Tuning a nanobody against a bacterial Hpt domain protein

A lone arginine supplies the positive charge at this binding site, which otherwise offers two glutamates and a largely hydrophobic stretch of helix and loop. The target is an Hpt domain-containing protein from Acetobacteraceae, and the binder is a nanobody of 126 residues. All structures here are models, and every effect on binding is predicted from them rather than measured.

Target sequence: MIDSSLHRPRASGPSRTGLTTGTMALPPGLAKLCGEELLTRAPKLRSAIALQQREVAREHAHALKGMAANFGLKPLAEALAGLEAAAKQTDAPLDASMQAVEAEIPPALSALGMG

Starting nanobody: EVQLVESGGGLVQPGGSLRLSCAASGRTISDLNMAWFRQAPGQEREFVAGIFGSGGRTLYADSVRGRFTNSRDNSKNTLYLQMNSLRAEDTAVYYCAAQPRDDFVLSIFLRKDLYWGQGTLVTVSS

Modelled complex:
């Protein structure tokens, strides 16, 4: 959502009307399922960083940022945007950005009905 | 590349039942998140039911919960939607959609980057 929907017309029909994070008409259980995905994918992001797989880390950060933005989880989305941007730089350190992401996970899980 | 072919639509009376099928090819459905959507004339395509993740967690729209059952048969590489207690408002073209299992589930609800079938018409009328 973040990068691709920022560059795509909002009037492309399905995405605009099919998702309204502030006025959710989404099925019961979706927020919790997305919280479970956050729990599963955040350690994979940490592992990609530890293995110096910067493009893999960028891809995970990008996907998680999209989920966070669609649920209105702004601090998490911002932390993930910072990590994604750092991962695009050849040698930018990722540890501080990842720590910022991890700090925002508990509030995000609470907002998704997990906490 | 994934191809999806829906079948099983037709005319049915209120209170009746129908089972829709979505035959997948190109990938094993155990490697896909899959969902049913429907579109009535003049309305936007709306989510009906989905099966997600390796555990096969199912989600349903409130309007169909308790009446529709989503399932899959890996040996036939086919997704099913059993529709019971059908109502006139269930009249729509029903579409099968899929994404790779590793994609985020939310992408299905955004209708982004999905593989789509061509649809099968369900008419519920007296």
């Amino acid at each position: 959502m973040i990068d691709s929907s920022l560059h795509r017309p909002r009037a492309s029909g399905p995405s605009r009307t099919g998702l309204t994070t502030g006025t959710m008409a989404l099925p019961p259980g979706l927020a919790k399922l997305c919280g479970e995905e956050l729990l599963t994918r955040a350690p994979k992001l940490r592992s990609a960083i530890a293995l110096q797989q910067r493009e893999v880390a960028r891809e995970h950060a990008h996907a998680l940022k999209g989920m966070a933005a669609n649920f209105g989880l702004k601090p998490l989305a911002e932390a993930l945007a910072g990590l994604e941007a750092a991962a695009k730089q050849t040698d930018a350190p990722l540890d501080a950005s990842m720590q910022a992401v991890e700090a925002e996970i508990p509030p995000a899980l609470s907002a998704l009905g997990m906490g | 590349e994934v191809q999806l072919v829906e079948s099983g639509g037709g005319l049915v009376q209120p209170g009746g039942s129908l089972r829709l099928s979505c035959a997948a090819s190109g990938r094993t459905i155990s490697d896909l998140n899959m969902a049913w959507f429907r579109q009535a004339p003049g309305q936007e395509r709306e989510f009906v039911a989905g099966i997600f993740g390796s555990g096969g967690r199912t989600l349903y729209a409130d309007s169909v919960r308790g009446r529709f059952t989503n399932s899959r048969d890996n040996s036939k590489n086919t997704l099913y939607l059993q529709m019971n207690s059908l109502r006139a408002e269930d009249t729509a073209v029903y579409y099968c959609a899929a994404q790779p299992r590793d994609d985020f589930v939310l992408s299905i609800f955004l209708r982004k980057d999905l593989y789509w079938g061509q649809g099968t018409l369900v008419t519920v009328s007296s």

Numbering runs sequentially along each chain, not by an antibody scheme. At the start, the nanobody's CDR3 lies against the target's helices and hydrogen-bonds to that arginine, R41. CDR2 meets target L33 and E36 and extends toward the loop around target P27, which the framework also touches. All mutations are in the nanobody, and each step is made on, and compared with, the best design so far.

1. Q: What does L106M do in CDR3?
A: Predicted binding is improved. Methionine rests against target M67, N70 and F71, just as leucine does, but the pose shifts and binder F104 gains contact with target E37. A flexible, unbranched chain may settle more easily into this mostly hydrophobic patch. M106 is carried forward.

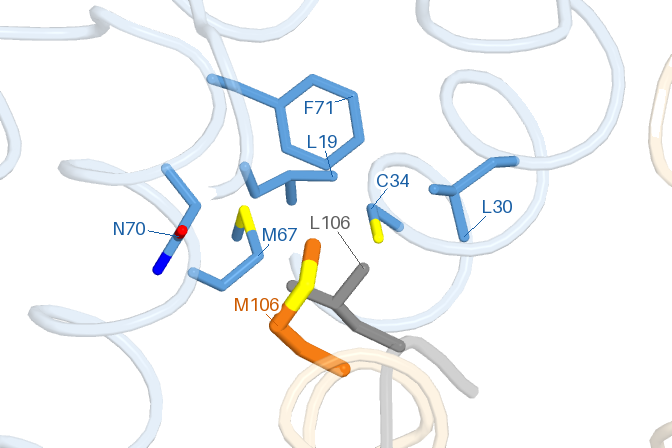
L106M near target M67, N70 and F71, with the old side chain in gray, the new one in orange and target residues in blue. These views use one predicted model apiece and draw its polar contacts as dashes; only those that persist from model to model count as bonds in the text.

2. Q: How does D102N+F109Y, both in CDR3, fare?
A: It ranks far worse, and no reliable pose emerges. Before the change, D102 hydrogen-bonds to target R41 through a backbone contact, and F109 lies against target L30. The pair removes a negative charge near an arginine and adds a hydroxyl near a leucine. Either could be costly, and this step cannot separate them.

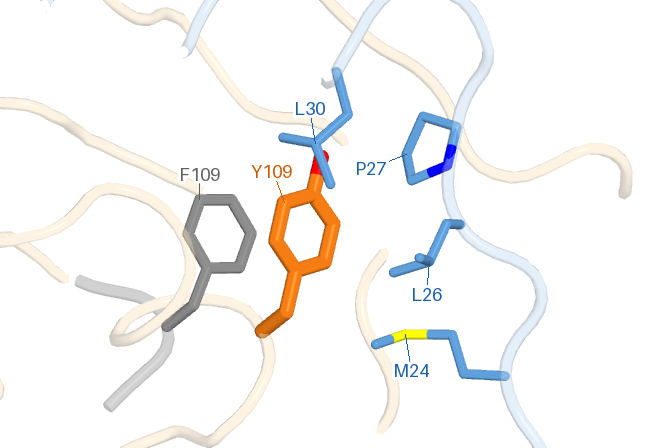
F109Y with target M24, L26, P27 and L30.

3. Q: What follows from R57Q+L59F in CDR2?
A: The pair is predicted to be very damaging. R57 touches target L33 and forms a salt bridge with E36, while L59 sits against target G29, L30 and L33. Glutamine gives up the charge, and phenylalanine may be too bulky so close to the helix. The variant cannot be placed with confidence, so these explanations remain inferences.

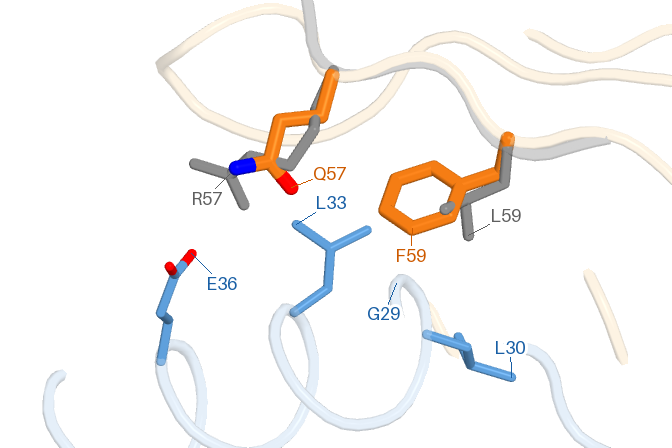
R57Q+L59F laid onto the earlier design's pose, beside target G29, L30, L33 and E36.

4. Q: And F52K+D113N, in CDR2 and CDR3?
A: Predicted binding is sharply reduced, with no dependable pose. The F52 ring leans on target L33, whereas D113 only grazes target A11. Putting a charged lysine against a leucine seems the likelier cause, although neither mutation is tested alone.

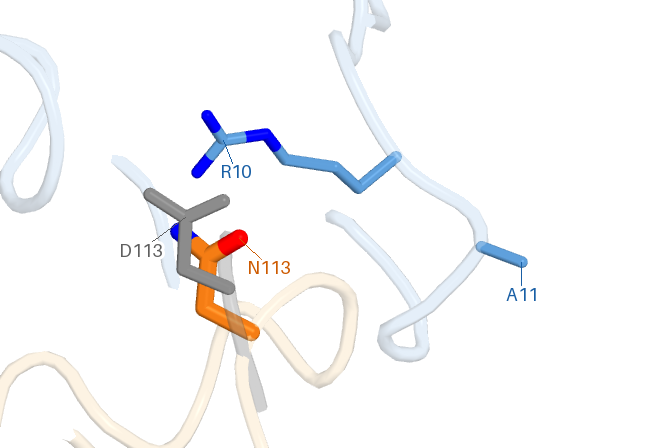
D113N with target R10 and A11.

5. Q: Where does F104L+R111L, in CDR3, lead?
A: It ranks better. L104 keeps the phenylalanine's contacts with target E37, R41, A63 and L64. R111 merely brushes target S15 and T17, but L111 finds a hydrophobic partner in target M24. As the pose shifts, framework F37 also reaches target M24 and binder F109 reaches target L26, while binder R57 leaves target L33. Better coverage of the target's loop is a plausible reason, but the credit belongs to the pair. Both mutations stay.

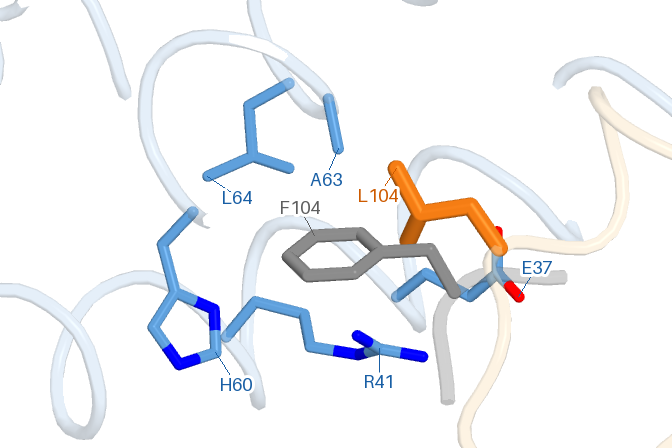
F104L among target E37, R41, H60, A63 and L64.

6. Q: What is the effect of R57G+V105A, in CDR2 and CDR3?
A: It is expected to hurt badly, and the model finds no convincing arrangement. Glycine removes the salt bridge to target E36 and may loosen CDR2. V105 fits against target L33 and E37 and makes a backbone hydrogen bond to E37. Alanine could in principle keep that bond but would fill less space. Either loss might be responsible.

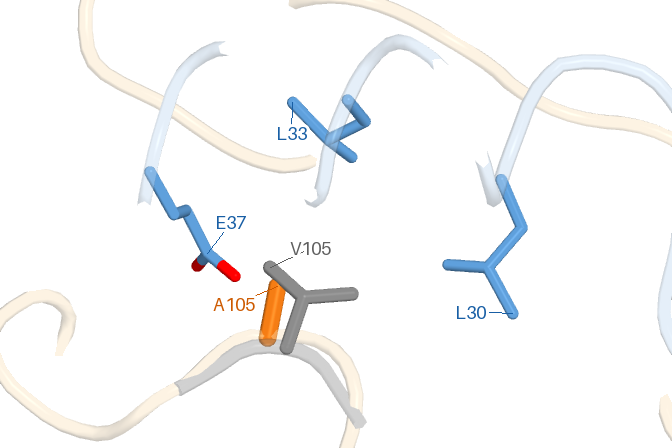
V105A laid onto the earlier design's pose, next to target L30, L33 and E37.

7. Q: How does L59E do in CDR2?
A: It ranks far worse and yields no trustworthy pose. L59 now nestles against target P27, G29 and L30, where the loop runs into a helix. These residues offer no positive charge, so burying a glutamate here probably costs it its water without giving it a partner.

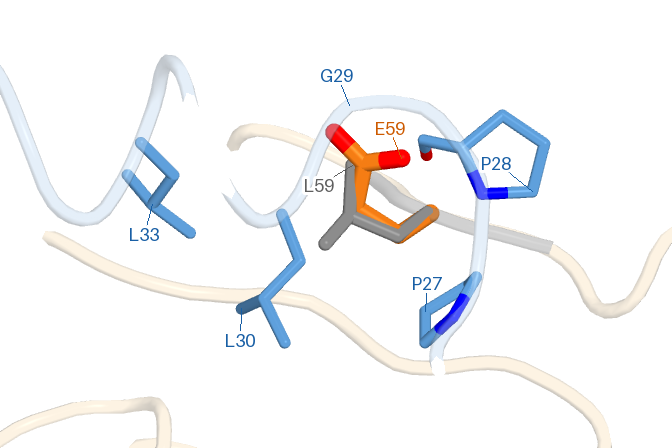
L59E laid onto the earlier design's pose, with target P27, P28, G29, L30 and L33.

8. Q: What comes of G55R+R101N, in CDR2 and CDR3?
A: The combination is predicted to be advantageous. Position 55 makes no lasting contact with the target as either glycine or arginine. R101 just skims target R41, and N101 has no regular partner. The pose shifts, and removing a positive charge near target R41 might help, but the contacts do not explain the gain. Both mutations are kept.

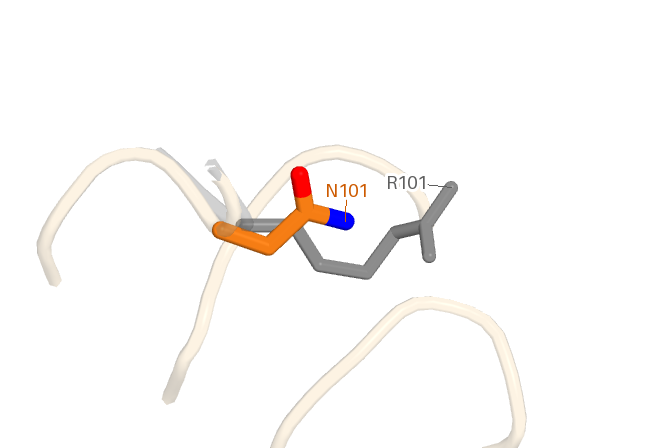
R101N, with no target residue close enough to be drawn.

9. Q: What about L59V+L111M, in CDR2 and CDR3?
A: Predicted binding is greatly reduced, and the pose becomes uncertain. The two leucines cover opposite ends of a target stretch: L59 meets P27, G29 and L30, and L111 meets M24. Both replacements are hydrophobic, which suggests that shape matters too. Valine may fall short of its partners, though the methionine could also be at fault.

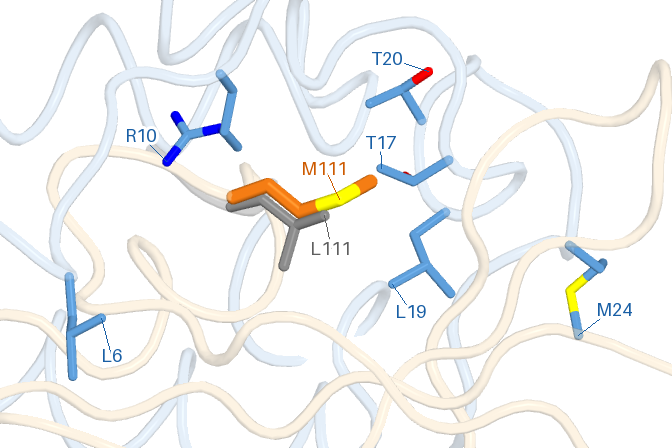
L111M with target L6, R10, T17, L19, T20 and M24.

10. Q: What does F52Y do in CDR2?
A: This mutation is expected to hurt severely, leaving no credible pose. F52 rests on target L33, and tyrosine adds only a hydroxyl to the ring. That group may be crowded or lack a hydrogen-bond partner. Together with the lysine in step 4, it suggests a position that prefers a nonpolar side chain.

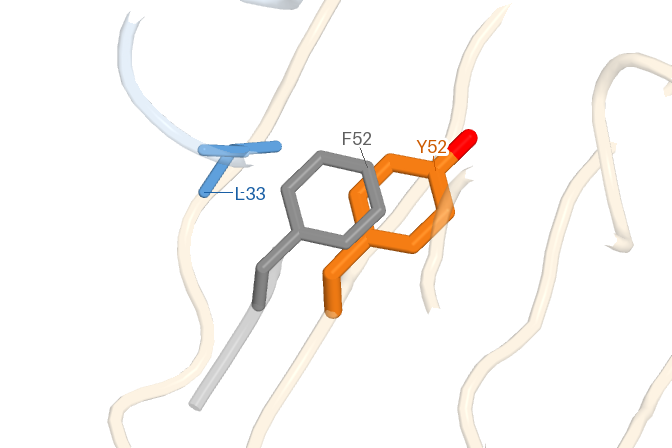
F52Y beside target L33.

11. Q: How does L104W fare in CDR3?
A: It ranks worse. Tryptophan touches the same target residues as leucine, E37, R41, A63 and L64, but the pose shifts. The recess between these helices may accept the large ring only by displacing the nanobody. L104 is retained.

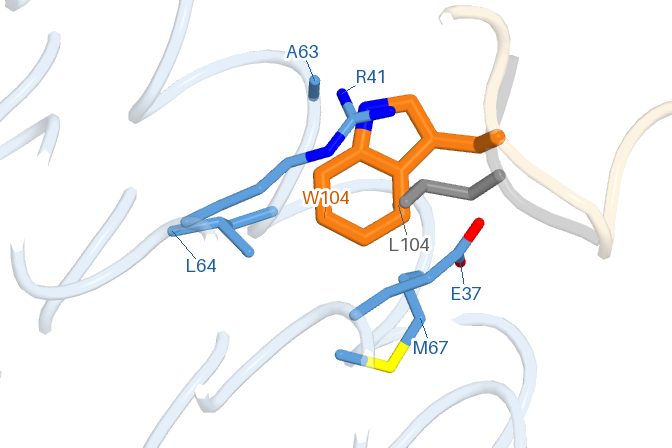
L104W among target E37, R41, A63, L64 and M67.

12. Q: What happens with F109N in CDR3?
A: It is predicted to be highly damaging, and the nanobody has no well-defined placement. F109 lies against target L26, P27 and L30, all nonpolar. A small, polar asparagine would presumably leave much of that surface uncovered.

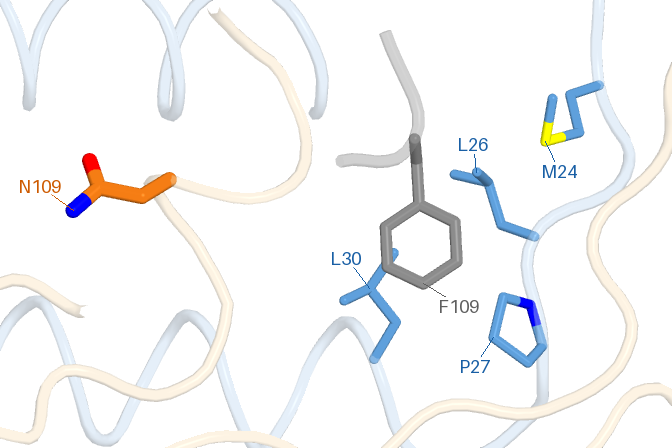
F109N laid onto the earlier design's pose, near target M24, L26, P27 and L30.

13. Q: And F109Y on its own?
A: It ranks far worse, again without a reliable pose. Tyrosine preserves the ring that meets target L26, P27 and L30, so the likely problem is fitting a hydroxyl into that hydrophobic cluster. This mutation could account for step 2, leaving the effect of D102N unknown.

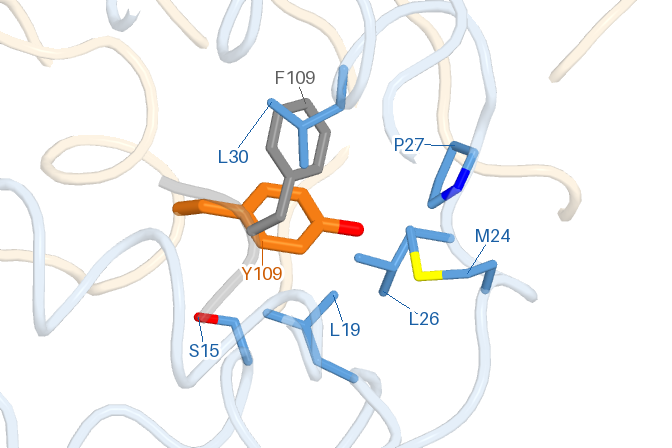
F109Y with target S15, L19, M24, L26, P27 and L30.

14. Q: What is the result of R57Y+M106L, in CDR2 and CDR3?
A: Predicted binding is strongly reduced, and no pose is convincing. Tyrosine cannot make the salt bridge to target E36. M106, now against target L26, N70 and F71, reverts to the leucine that ranks lower in step 1. Leucine does allow a pose in the starting design, so the tyrosine or the changed surroundings probably contribute.

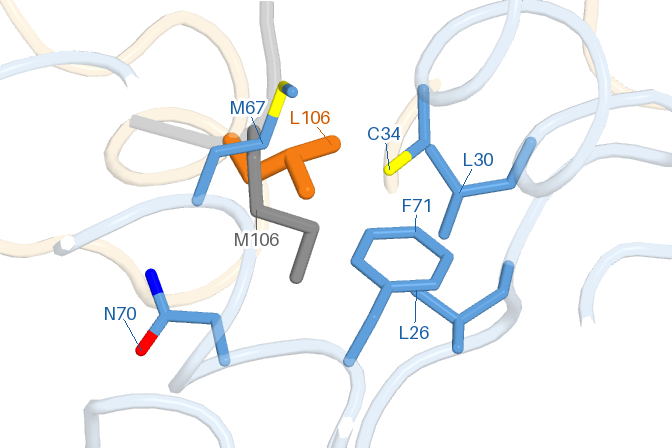
M106L with target L26, L30, C34, M67, N70 and F71.

15. Q: How does D103R do in CDR3?
A: Predicted binding is improved. Aspartate and arginine alike make only glancing contact with target E37 and R41, and no new salt bridge appears. The pose shifts and binder L110 gains contact with target T21, so the benefit may be indirect; the contacts at position 103 do not account for it. R103 is carried forward.

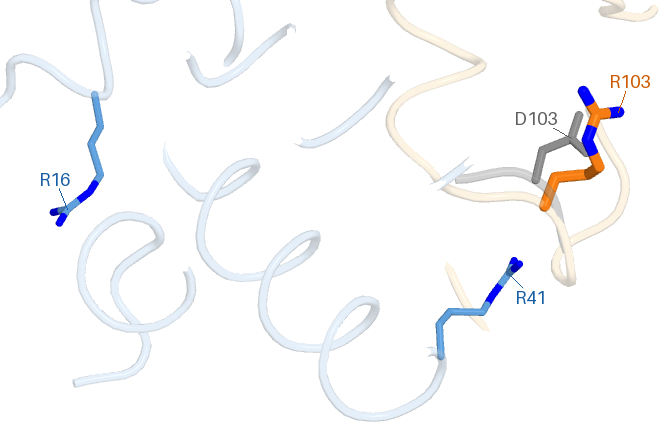
D103R with target R16 and R41.

16. Q: What does R57N+D102E do, in CDR2 and CDR3?
A: The pair is predicted to be tolerated, ranking about the same. N57 gives up the salt bridge to target E36 and touches target L33, which binder L59 now also reaches. E102 keeps the backbone hydrogen bond to target R41. The salt bridge therefore seems dispensable in this setting, and its loss alone may not explain steps 3, 6 and 14. The best design so far stands.

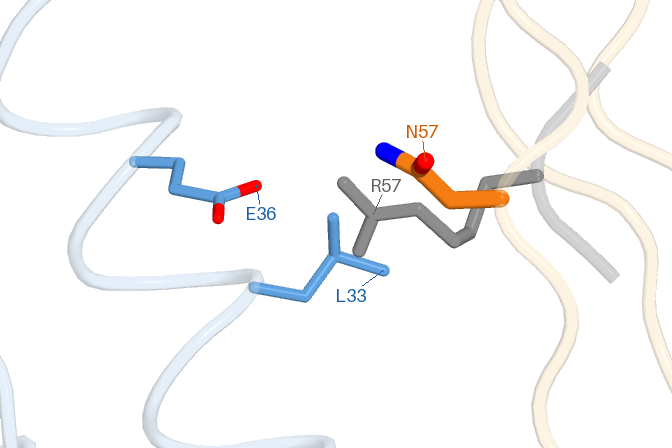
R57N beside target L33 and E36.

The best design overall comes from step 15 and carries G55R+R101N+D103R+F104L+L106M+R111L. It ranks far better than the starting nanobody, and its interface is predicted with confidence.

Final nanobody: EVQLVESGGGLVQPGGSLRLSCAASGRTISDLNMAWFRQAPGQEREFVAGIFGSRGRTLYADSVRGRFTNSRDNSKNTLYLQMNSLRAEDTAVYYCAAQPNDRLVMSIFLLKDLYWGQGTLVTVSS

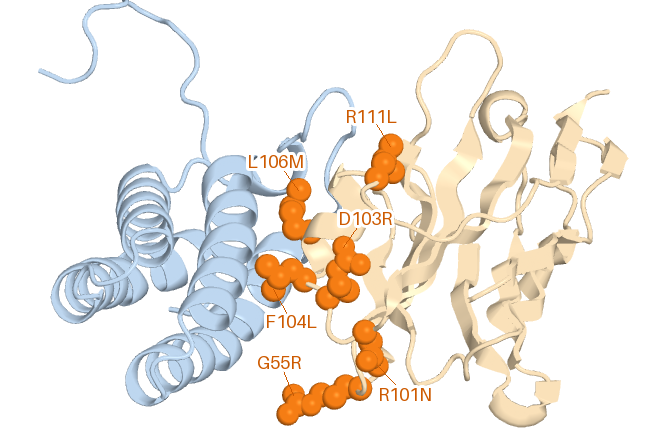
The whole final complex, with the target in pale blue, the nanobody in pale orange and side chains that differ from the start as orange spheres.

What does this target want from a binder? The predictions favor closely fitted hydrophobic side chains along its loop and the adjoining helix: binder F52 on target L33, binder L59 on target P27, G29 and L30, and binder F109 on target L26, P27 and L30. In the best model, binder L111 and F37 extend this cover to target M24. Across the helices, the predictions favor a flexible methionine at binder 106, facing target M67, N70 and F71, and leucine over tryptophan at binder 104, facing target A63 and L64.

Backbone hydrogen bonds link binder V105 to target E37 and binder D102 to target R41, while the salt bridge from binder R57 to target E36 appears replaceable. Peripheral changes, such as arginine at binder 103, can also improve predicted binding. The predictions argue against a negative charge at binder 59, polar groups at 52 or 109, even a single hydroxyl, and excess bulk at 104. Shortening L59 or V105 also looks risky, though each is tried only alongside another mutation.